# A minibinder for a bacterial Sel1 repeat family protein

Target: MKRQELPDYKEKQRILHLDRTDPAALSALGDRYLAAGRIADAVECFGRGNDADRLRAILARAEEEGDVQFFLQAVKALGREATGEEWNRLGEQALRRGRLTFARHAFEKSGNAEGLRLVHEAVRAIADGGGVS

Starting binder: SEEERERFREAVARLAEEARSLIEYVRSVARSAKEEGGEDPADAIGRNFSDDEKILLRDWVAAALQLARRARRRRRRR

Co-folded model of the target and the binder:
């Protein structure tokens, strides 16, 4: 049912590649993708339309959730790289939420050795069946 | 035991939730590759993923394989 509200691939590419595509149309398409849970497609639309406000909103949400993948997609669309402080906050949020692969990578990027130690302990606890401690 | 089963189910759920964003991005890249000439999705991922994104995918796959090894051990023990 919901798939009828999204453009197919050819229509998406046509919209994205038009020289004079209205930024408002790109933002509207991005909103449709966002509502459908297609965040990667939404970021592409917002990036092409230079909708920095929508990209920053996605960035902030990804940081709160410790979702390193969506964070990287949003920050790239904004034309910059994640800072060491952002990597560290991503690691902390990811660890809090049990996103251990995200946390490990984020702490490696920030150089946070204590964070890496905590991730290692959490991975071991899961592998060993974990205790109350 | 029931505690071991619960911790295992929690691990699967956690890994699946973490994978949501990765899988969504893989689908986006793979769909574009298929529509543009049938490029192998693995090659498309290699072209389109940044170094950080490739590492995240590899780490996720490694975690999934570790979990699969636990499932095989549990099945063999019955």
């Amino acid at each position: 049912m919901k798939r009828q509200e999204l453009p197919d691939y050819k229509e998406k590419q046509r919209i994205l590649h038009l020289d004079r595509t209205d930024p408002a149309a790109l933002s509207a398409l991005g909103d449709r993708y966002l509502a459908a849970g297609r965040i990667a497609d939404a970021v592409e639309c917002f990036g092409r339309g230079n909708d920095a406000d929508r990209l920053r909103a996605i960035l902030a949400r990804a940081e709160e959730e410790g979702d390193v993948q969506f964070f990287l997609q949003a920050v790239k669309a904004l034309g910059r790289e994640a800072t060491g402080e952002e990597w560290n906050r991503l690691g902390e949020q990811a660890l809090r939420r049990g996103r251990l692969t995200f946390a490990r990578h984020a702490f490696e990027k920030s150089g946070n050795a204590e964070g890496l130690r905590l991730v290692h302990e959490a991975v071991r606890a899961i592998a060993d069946g974990g205790g109350v401690s | 035991s029931e505690e071991e089963r619960e911790r295992f189910r929690e691990a699967v759920a956690r890994l699946a939730e973490e994978a949501r964003s990765l899988i969504e991005y893989v689908r986006s890249v793979a769909r574009s590759a298929k529509e543009e000439g049938g490029e192998d999705p693995a090659d498309a991922i290699g072209r389109n993923f940044s170094d950080d994104e490739k590492i995240l995918l590899r780490d996720w796959v490694a975690a999934a394989l570790q979990l699969a090894r636990r499932a095989r051990r549990r099945r063999r023990r019955r």

Every gain, loss or tie described here, like every structure, is computed rather than measured.

## Helix 3 beside target R104

Q: Binder D59, on helix 3, only grazes target T101 and R104. Which way does D59K shift predicted affinity?

A: Sharply downward, and the variant has no reliable pose. Lysine would put a positive charge near target R104, so repulsion is a plausible cause.

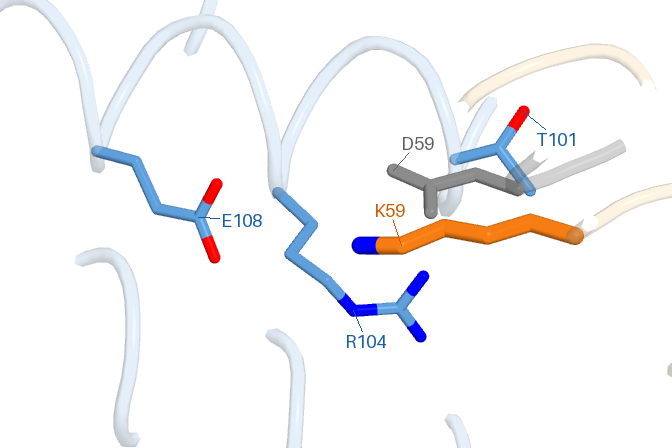
D59K overlaid on the earlier pose near target T101, R104 and E108, with the old side chain gray, the new one orange and target residues blue. The close-ups each come from a single predicted structure, whose polar contacts are dashed; the discussion ignores those that don't recur across predictions.

Q: What does D59N, a neutral substitution at the same lightly touching position, do to the interaction?

A: It is predicted to loosen it greatly, again with no dependable pose. Asparagine keeps roughly aspartate's shape, which suggests that the negative charge itself matters. The starting design remains the current lead.

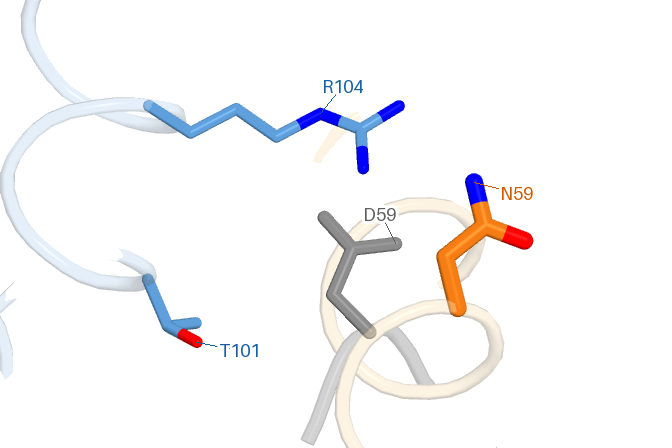
D59N with target T101 and R104.

## The central patch and its surroundings

Q: Binder Y25, on helix 1, rests against target Q73, while Q66, on helix 3, makes no lasting contact. In which direction do Y25T and Q66M together push binding?

A: Upward, by prediction, and this variant becomes the current lead. T25 still rests on target Q73 and adds a hydrogen bond to it, while M66 stays off the target. Salt bridges from binder E17 to target R99 and binder E53 to target K76 disappear. A small hydroxyl side chain may suit this polar spot, but neither substitution is tested alone.

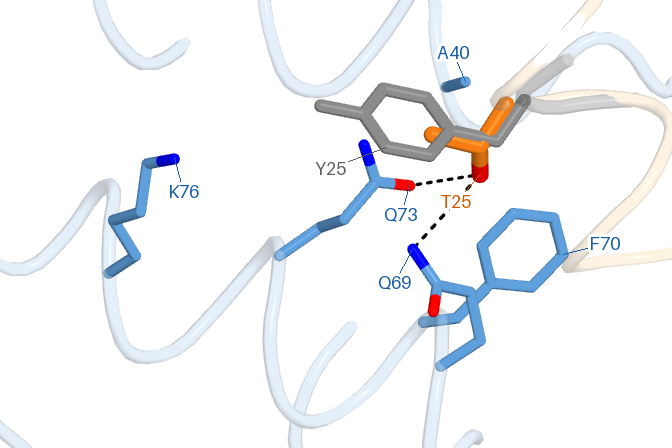
Y25T with target A40, Q69, F70, Q73 and K76.

Q: On helix 1, E18 lies against target R99, T101 and F102, hydrogen bonding to T101 and the backbone of the last two. Binder S21 hydrogen bonds to target D67 and touches Q69 and F70. True or false: E18V with S21F weakens binding?

A: True, and the predicted loss is large, with no trustworthy pose. Neither new side chain can make those hydrogen bonds, and phenylalanine may crowd the site. Either could be responsible.

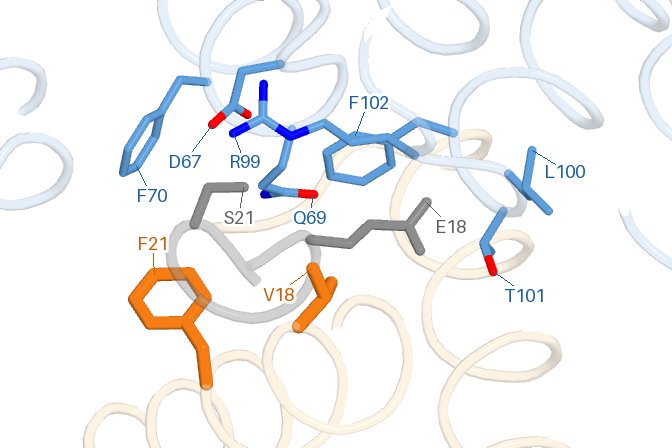
E18V and S21F overlaid on the earlier pose, with target D67, Q69, F70 and R99 through F102.

Q: Which way does E18K alone, replacing that same hydrogen-bonding glutamate, shift affinity?

A: Far downward in the prediction, which cannot place the binder with confidence. Backbone NH groups welcome a carboxylate, and neither lysine nor valine can accept their hydrogen bonds. Target R99 may also repel the lysine.

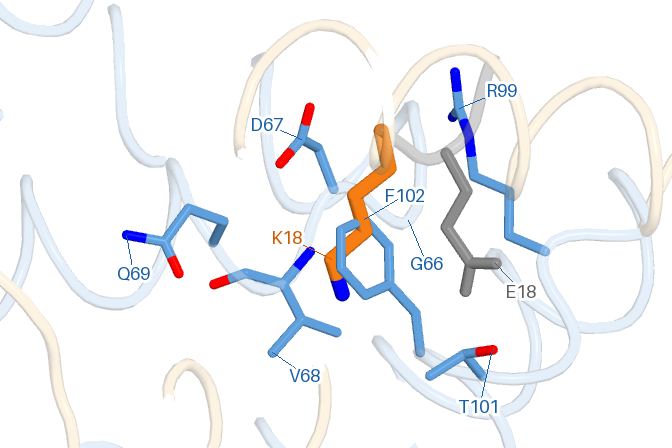
E18K overlaid on the earlier pose, with target D67, R99, T101 and F102.

Q: Binder R7, early in helix 1, brushes target A125, I126 and G129, and binder T25 hydrogen bonds to target Q73. What do R7Q and T25G do to the interaction?

A: Nothing notable; it is expected to hold, and the current lead stays. Q7 settles against target I126, while G25 hardly reaches Q69 and Q73. Binder E17 regains its salt bridge to target R99, but binder E24 and S28 lose hydrogen bonds. Gains and losses may cancel, and the threonine's hydrogen bond seems dispensable.

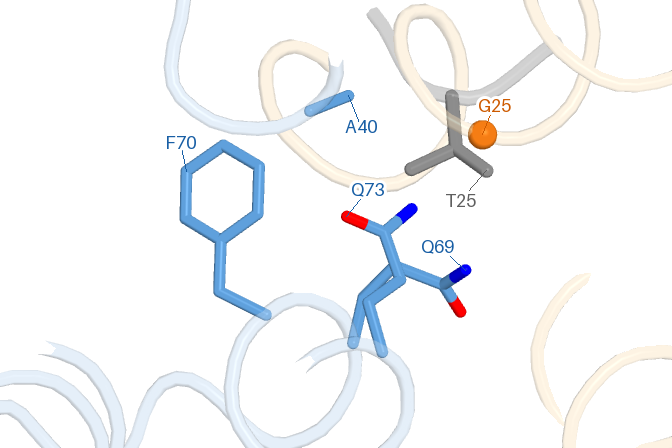
T25G with target A40, Q69, F70 and Q73.

Q: On helix 3, L56 nestles against target V68, F102 and H105, and W60 skims T101. Where do L56R and W60F push binding?

A: Steeply downward, computationally, and no convincing pose emerges. Forcing a charge into a largely hydrophobic patch is the likelier cause, though W60F may contribute.

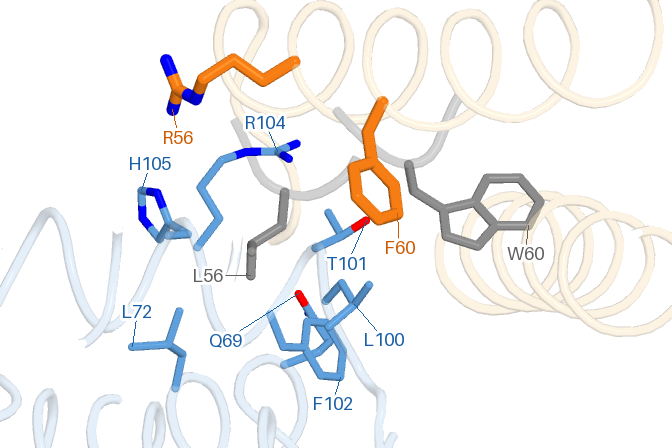
L56R and W60F overlaid on the earlier pose, with target T101, F102, R104 and H105.

## The flanks of the interface

Q: Binder R14, on helix 1, leans on target G98. True or false: R14A makes a weaker binder?

A: False; it is predicted to be stronger, and becomes the current lead. A14 keeps the contact with target G98, and binder E17 forms its salt bridge to target R99 again. Removing a long, positive side chain near target R97 and R99 probably eases repulsion or crowding.

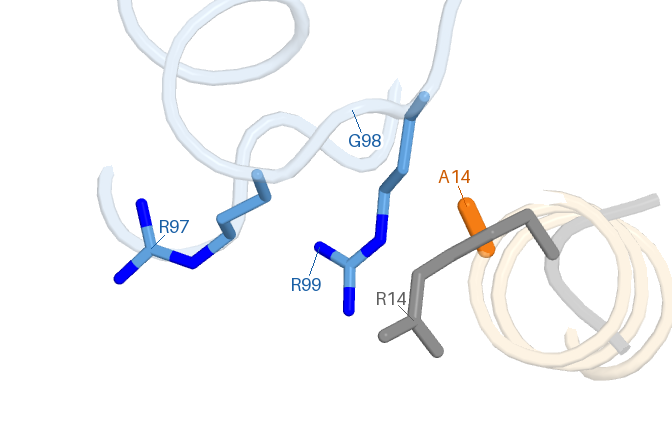
R14A with target R97, G98 and R99.

Q: Binder S32, late in helix 1, is in faint contact with target Y9, K12 and Q13. Which way does S32D move affinity?

A: Downward; modelled affinity drops. D32 rests on target Y9 but sits close to target D41 and E44, which probably repel it. Binder R31 also loses its contact with Y9.

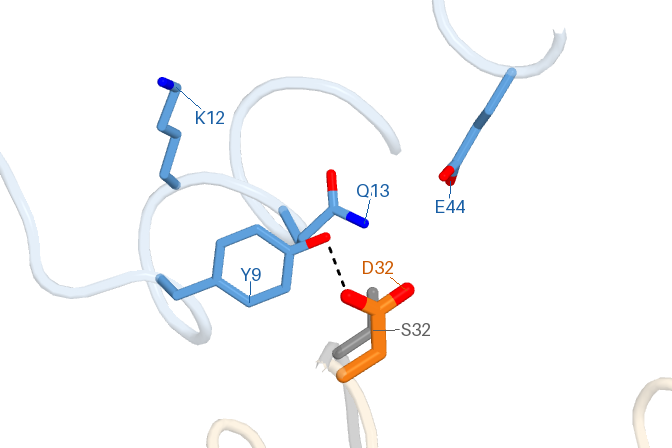
S32D with target Y9, K12, Q13 and E44.

Q: Binder E36, at the end of helix 1, touches target Q13, and binder D59 just reaches target T101. What do E36V and D59F do to the interaction?

A: They loosen it considerably in the model. V36 keeps the Q13 contact, and F59 lies against target T101 and R104, so added contact is not enough. All three variants lacking D59 fare badly, pointing to its charge, though E36V may share the blame here.

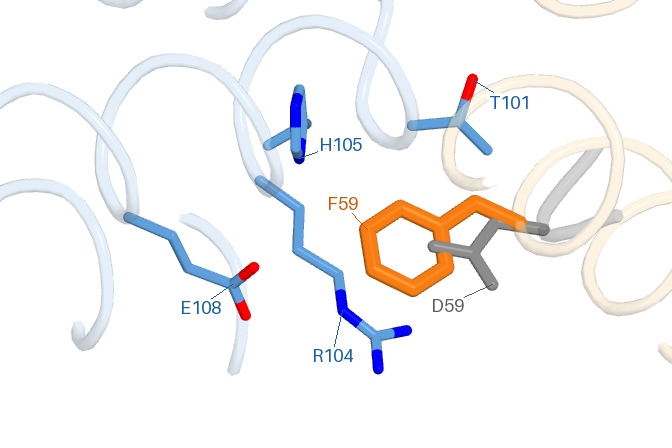
D59F with target T101, R104, H105 and E108.

Q: Binder R31, on helix 1, lies against target Y9, near the like-charged R38. Binder R77, at the tip of helix 3, grazes target S133. In which direction do R31W and R77V push binding?

A: Downward, as computed. Neither new residue holds a contact. Losing the packing on target Y9 may outweigh any relief from repulsion, but the two effects cannot be separated from that of R77V.

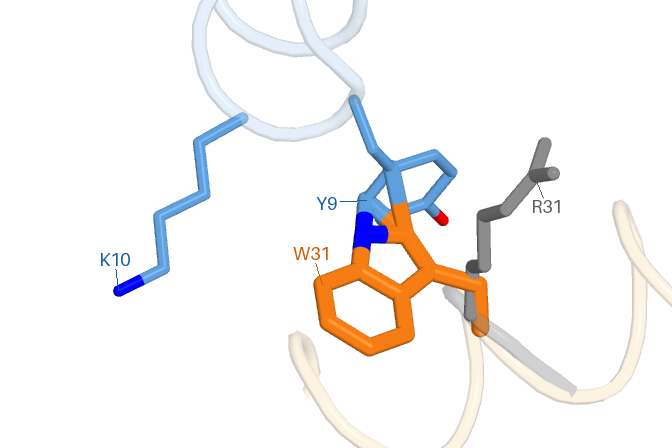
R31W near target Y9 and K10, with the old binder overlaid on the new pose.

Q: Binder A14 touches target G98. Binder E24, midway along helix 1, contacts target R38, A40 and F70 and hydrogen bonds to the I39 backbone, close to the like-charged D41. True or false: A14L with E24Y weakens binding?

A: True, by a wide predicted margin. L14 scarcely meets G98. Y24 gives up the backbone bond, touches target A40 and hydrogen bonds to D41, which binder S28 no longer does. Both the lost backbone bond and renewed bulk at position 14 are suspects.

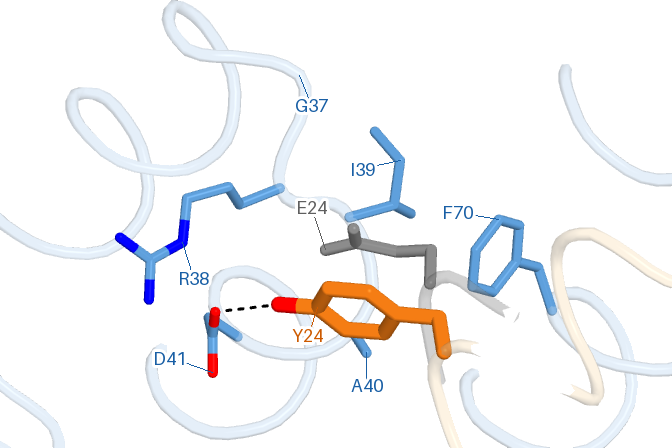
E24Y with target R38, I39, A40, D41 and F70.

Q: In the current lead, binder R7 rests on target A125. Which way does R7E shift affinity?

A: Downward; affinity likely falls. E7 finds no steady partner, and binder E4 leaves target G129, although binder R70 gains contact with target I126. Since glutamine was tolerated alongside T25G, the trouble may be the acid rather than the missing arginine.

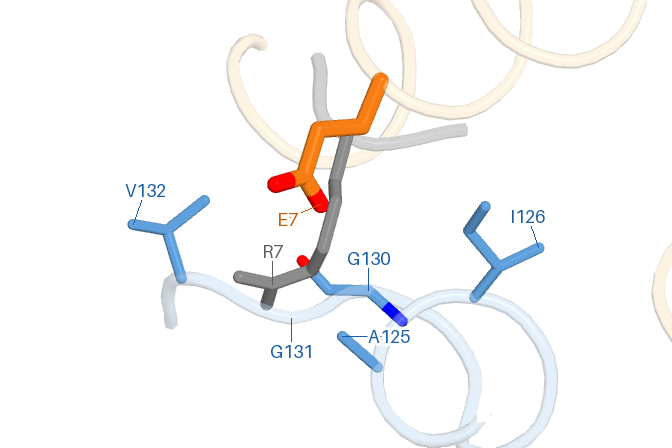
R7E with target A125, I126 and G130 through V132.

Q: On helix 1, E4 touches target G129, and E17 forms a salt bridge with target R99. What do E4L and E17A do to the interaction?

A: Little; predicted binding holds, and the current lead is kept. L4 and A17 touch the same partners, while binder A14 gains contact with target R99 and binder R31 hydrogen bonds to target Y9. The salt bridge appears expendable, so it may not explain the gain from R14A.

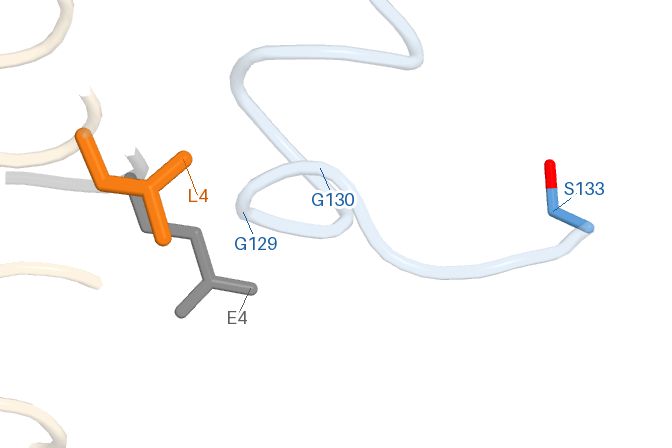
E4L with target G129, G130 and S133.

## The middle of helix 1

Q: Binder E24 holds the target I39 backbone and touches R38, A40 and F70, while binder T25 rests on target Q73. Where do E24Q and T25E push binding?

A: A long way down, by prediction. Q24 has no lasting contact, E25 only brushes the target, and binder S21 loses its hydrogen bond to target D67. Moving the charge by one position seems to unseat this stretch, though either substitution could be responsible.

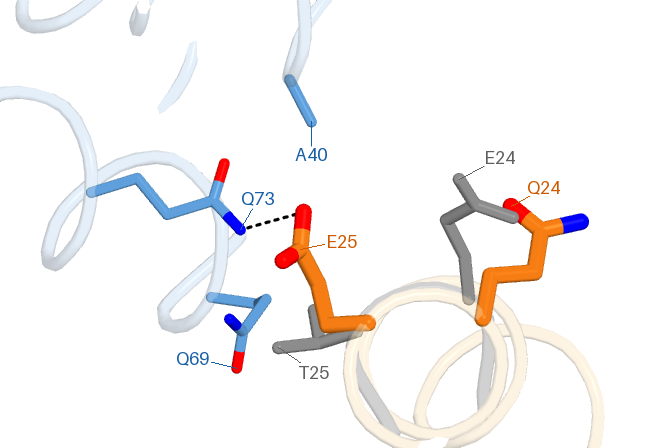
E24Q and T25E near target A40, Q69 and Q73, with the old binder overlaid on the new pose.

Q: Binder S21 hydrogen bonds to target D67, and binder T25 sits against target Q73. True or false: S21A with T25F makes a weaker binder?

A: True; it is predicted to be much weaker. A21 still touches target Q69 and F70 but cannot make the hydrogen bond, and F25 hardly engages Q69 or Q73. Binder R20 gains a salt bridge to target D67, apparently too little compensation. The missing hydroxyl, the bulky ring or both may be at fault.

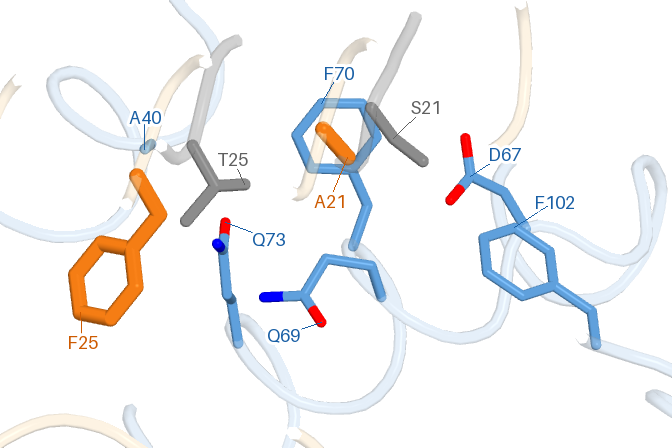
S21A and T25F with target D67, Q69, F70 and Q73.

Q: With binder T25 on target Q73 and binder R77 skimming target S133, which way do T25I and R77Q shift affinity?

A: Strongly downward in the model. I25 contacts target Q69 and Q73, and Q77 contacts nothing steadily. Binder S28 loses its hydrogen bond to target D41, while binder S32 gains one to target Y9. The contacts do not explain so large a drop. Position 25 may prefer small residues, but both variants replacing R77 also fare worse.

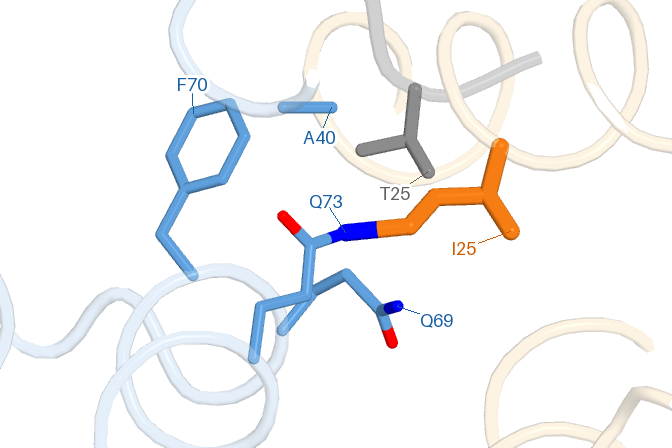
T25I with target A40, Q69, F70 and Q73.

## Helix 3 beside target T101

Q: Binder E3, at the start of helix 1, has no steady contact, and binder W60 only skims target T101. What do E3A and W60I do to the interaction?

A: They are predicted to tighten it, and the variant becomes the current lead. A3 stays off the target, while I60 packs against target T101. Binder A14 gains contact with target R99 and binder T25 hydrogen bonds to target Q69, though binder L22 leaves target F102. The compact isoleucine may fit better than tryptophan, but E3A could contribute.

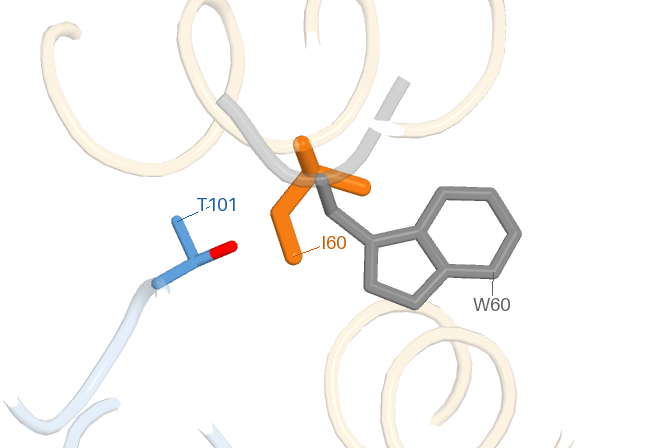
W60I with target T101.

## What this target wants

The best design overall carries E3A, R14A, Y25T, W60I and Q66M. It has a confidently modelled interface and is predicted to bind far better than the start.

Final binder: SEAERERFREAVAALAEEARSLIETVRSVARSAKEEGGEDPADAIGRNFSDDEKILLRDIVAAALMLARRARRRRRRR

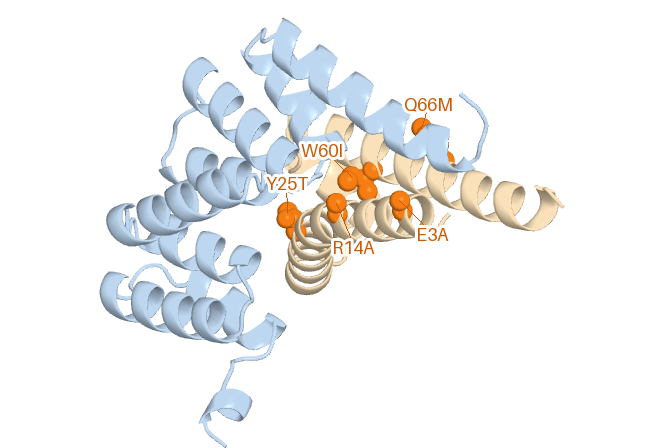
The final complex, with the target pale blue, the binder pale orange and side chains that differ from the start as orange spheres.

The predictions most clearly favor two acids on the binder: E18, bonding to the backbone of target L100 to F102, and D59, which in the final model pairs with target R104. Evidence from paired substitutions also favors E24 at the backbone of target I39 and A40, the small hydroxyl of S21 at target D67, and hydrophobic L56 against target V68, F102 and H105. Binder D52 and E53 form salt bridges with target K109 and K76, but go untested.

Around these anchors, the predictions lean toward compact side chains: alanine at binder position 14, threonine at 25 and isoleucine at 60. Positions 4 and 17 appear tolerant. They argue against losing the negative charge at 18 or 59 and adding one at 7 or 32, and, less certainly, against a charge at 56 or bulky replacements at 14, 21, 24 and 25.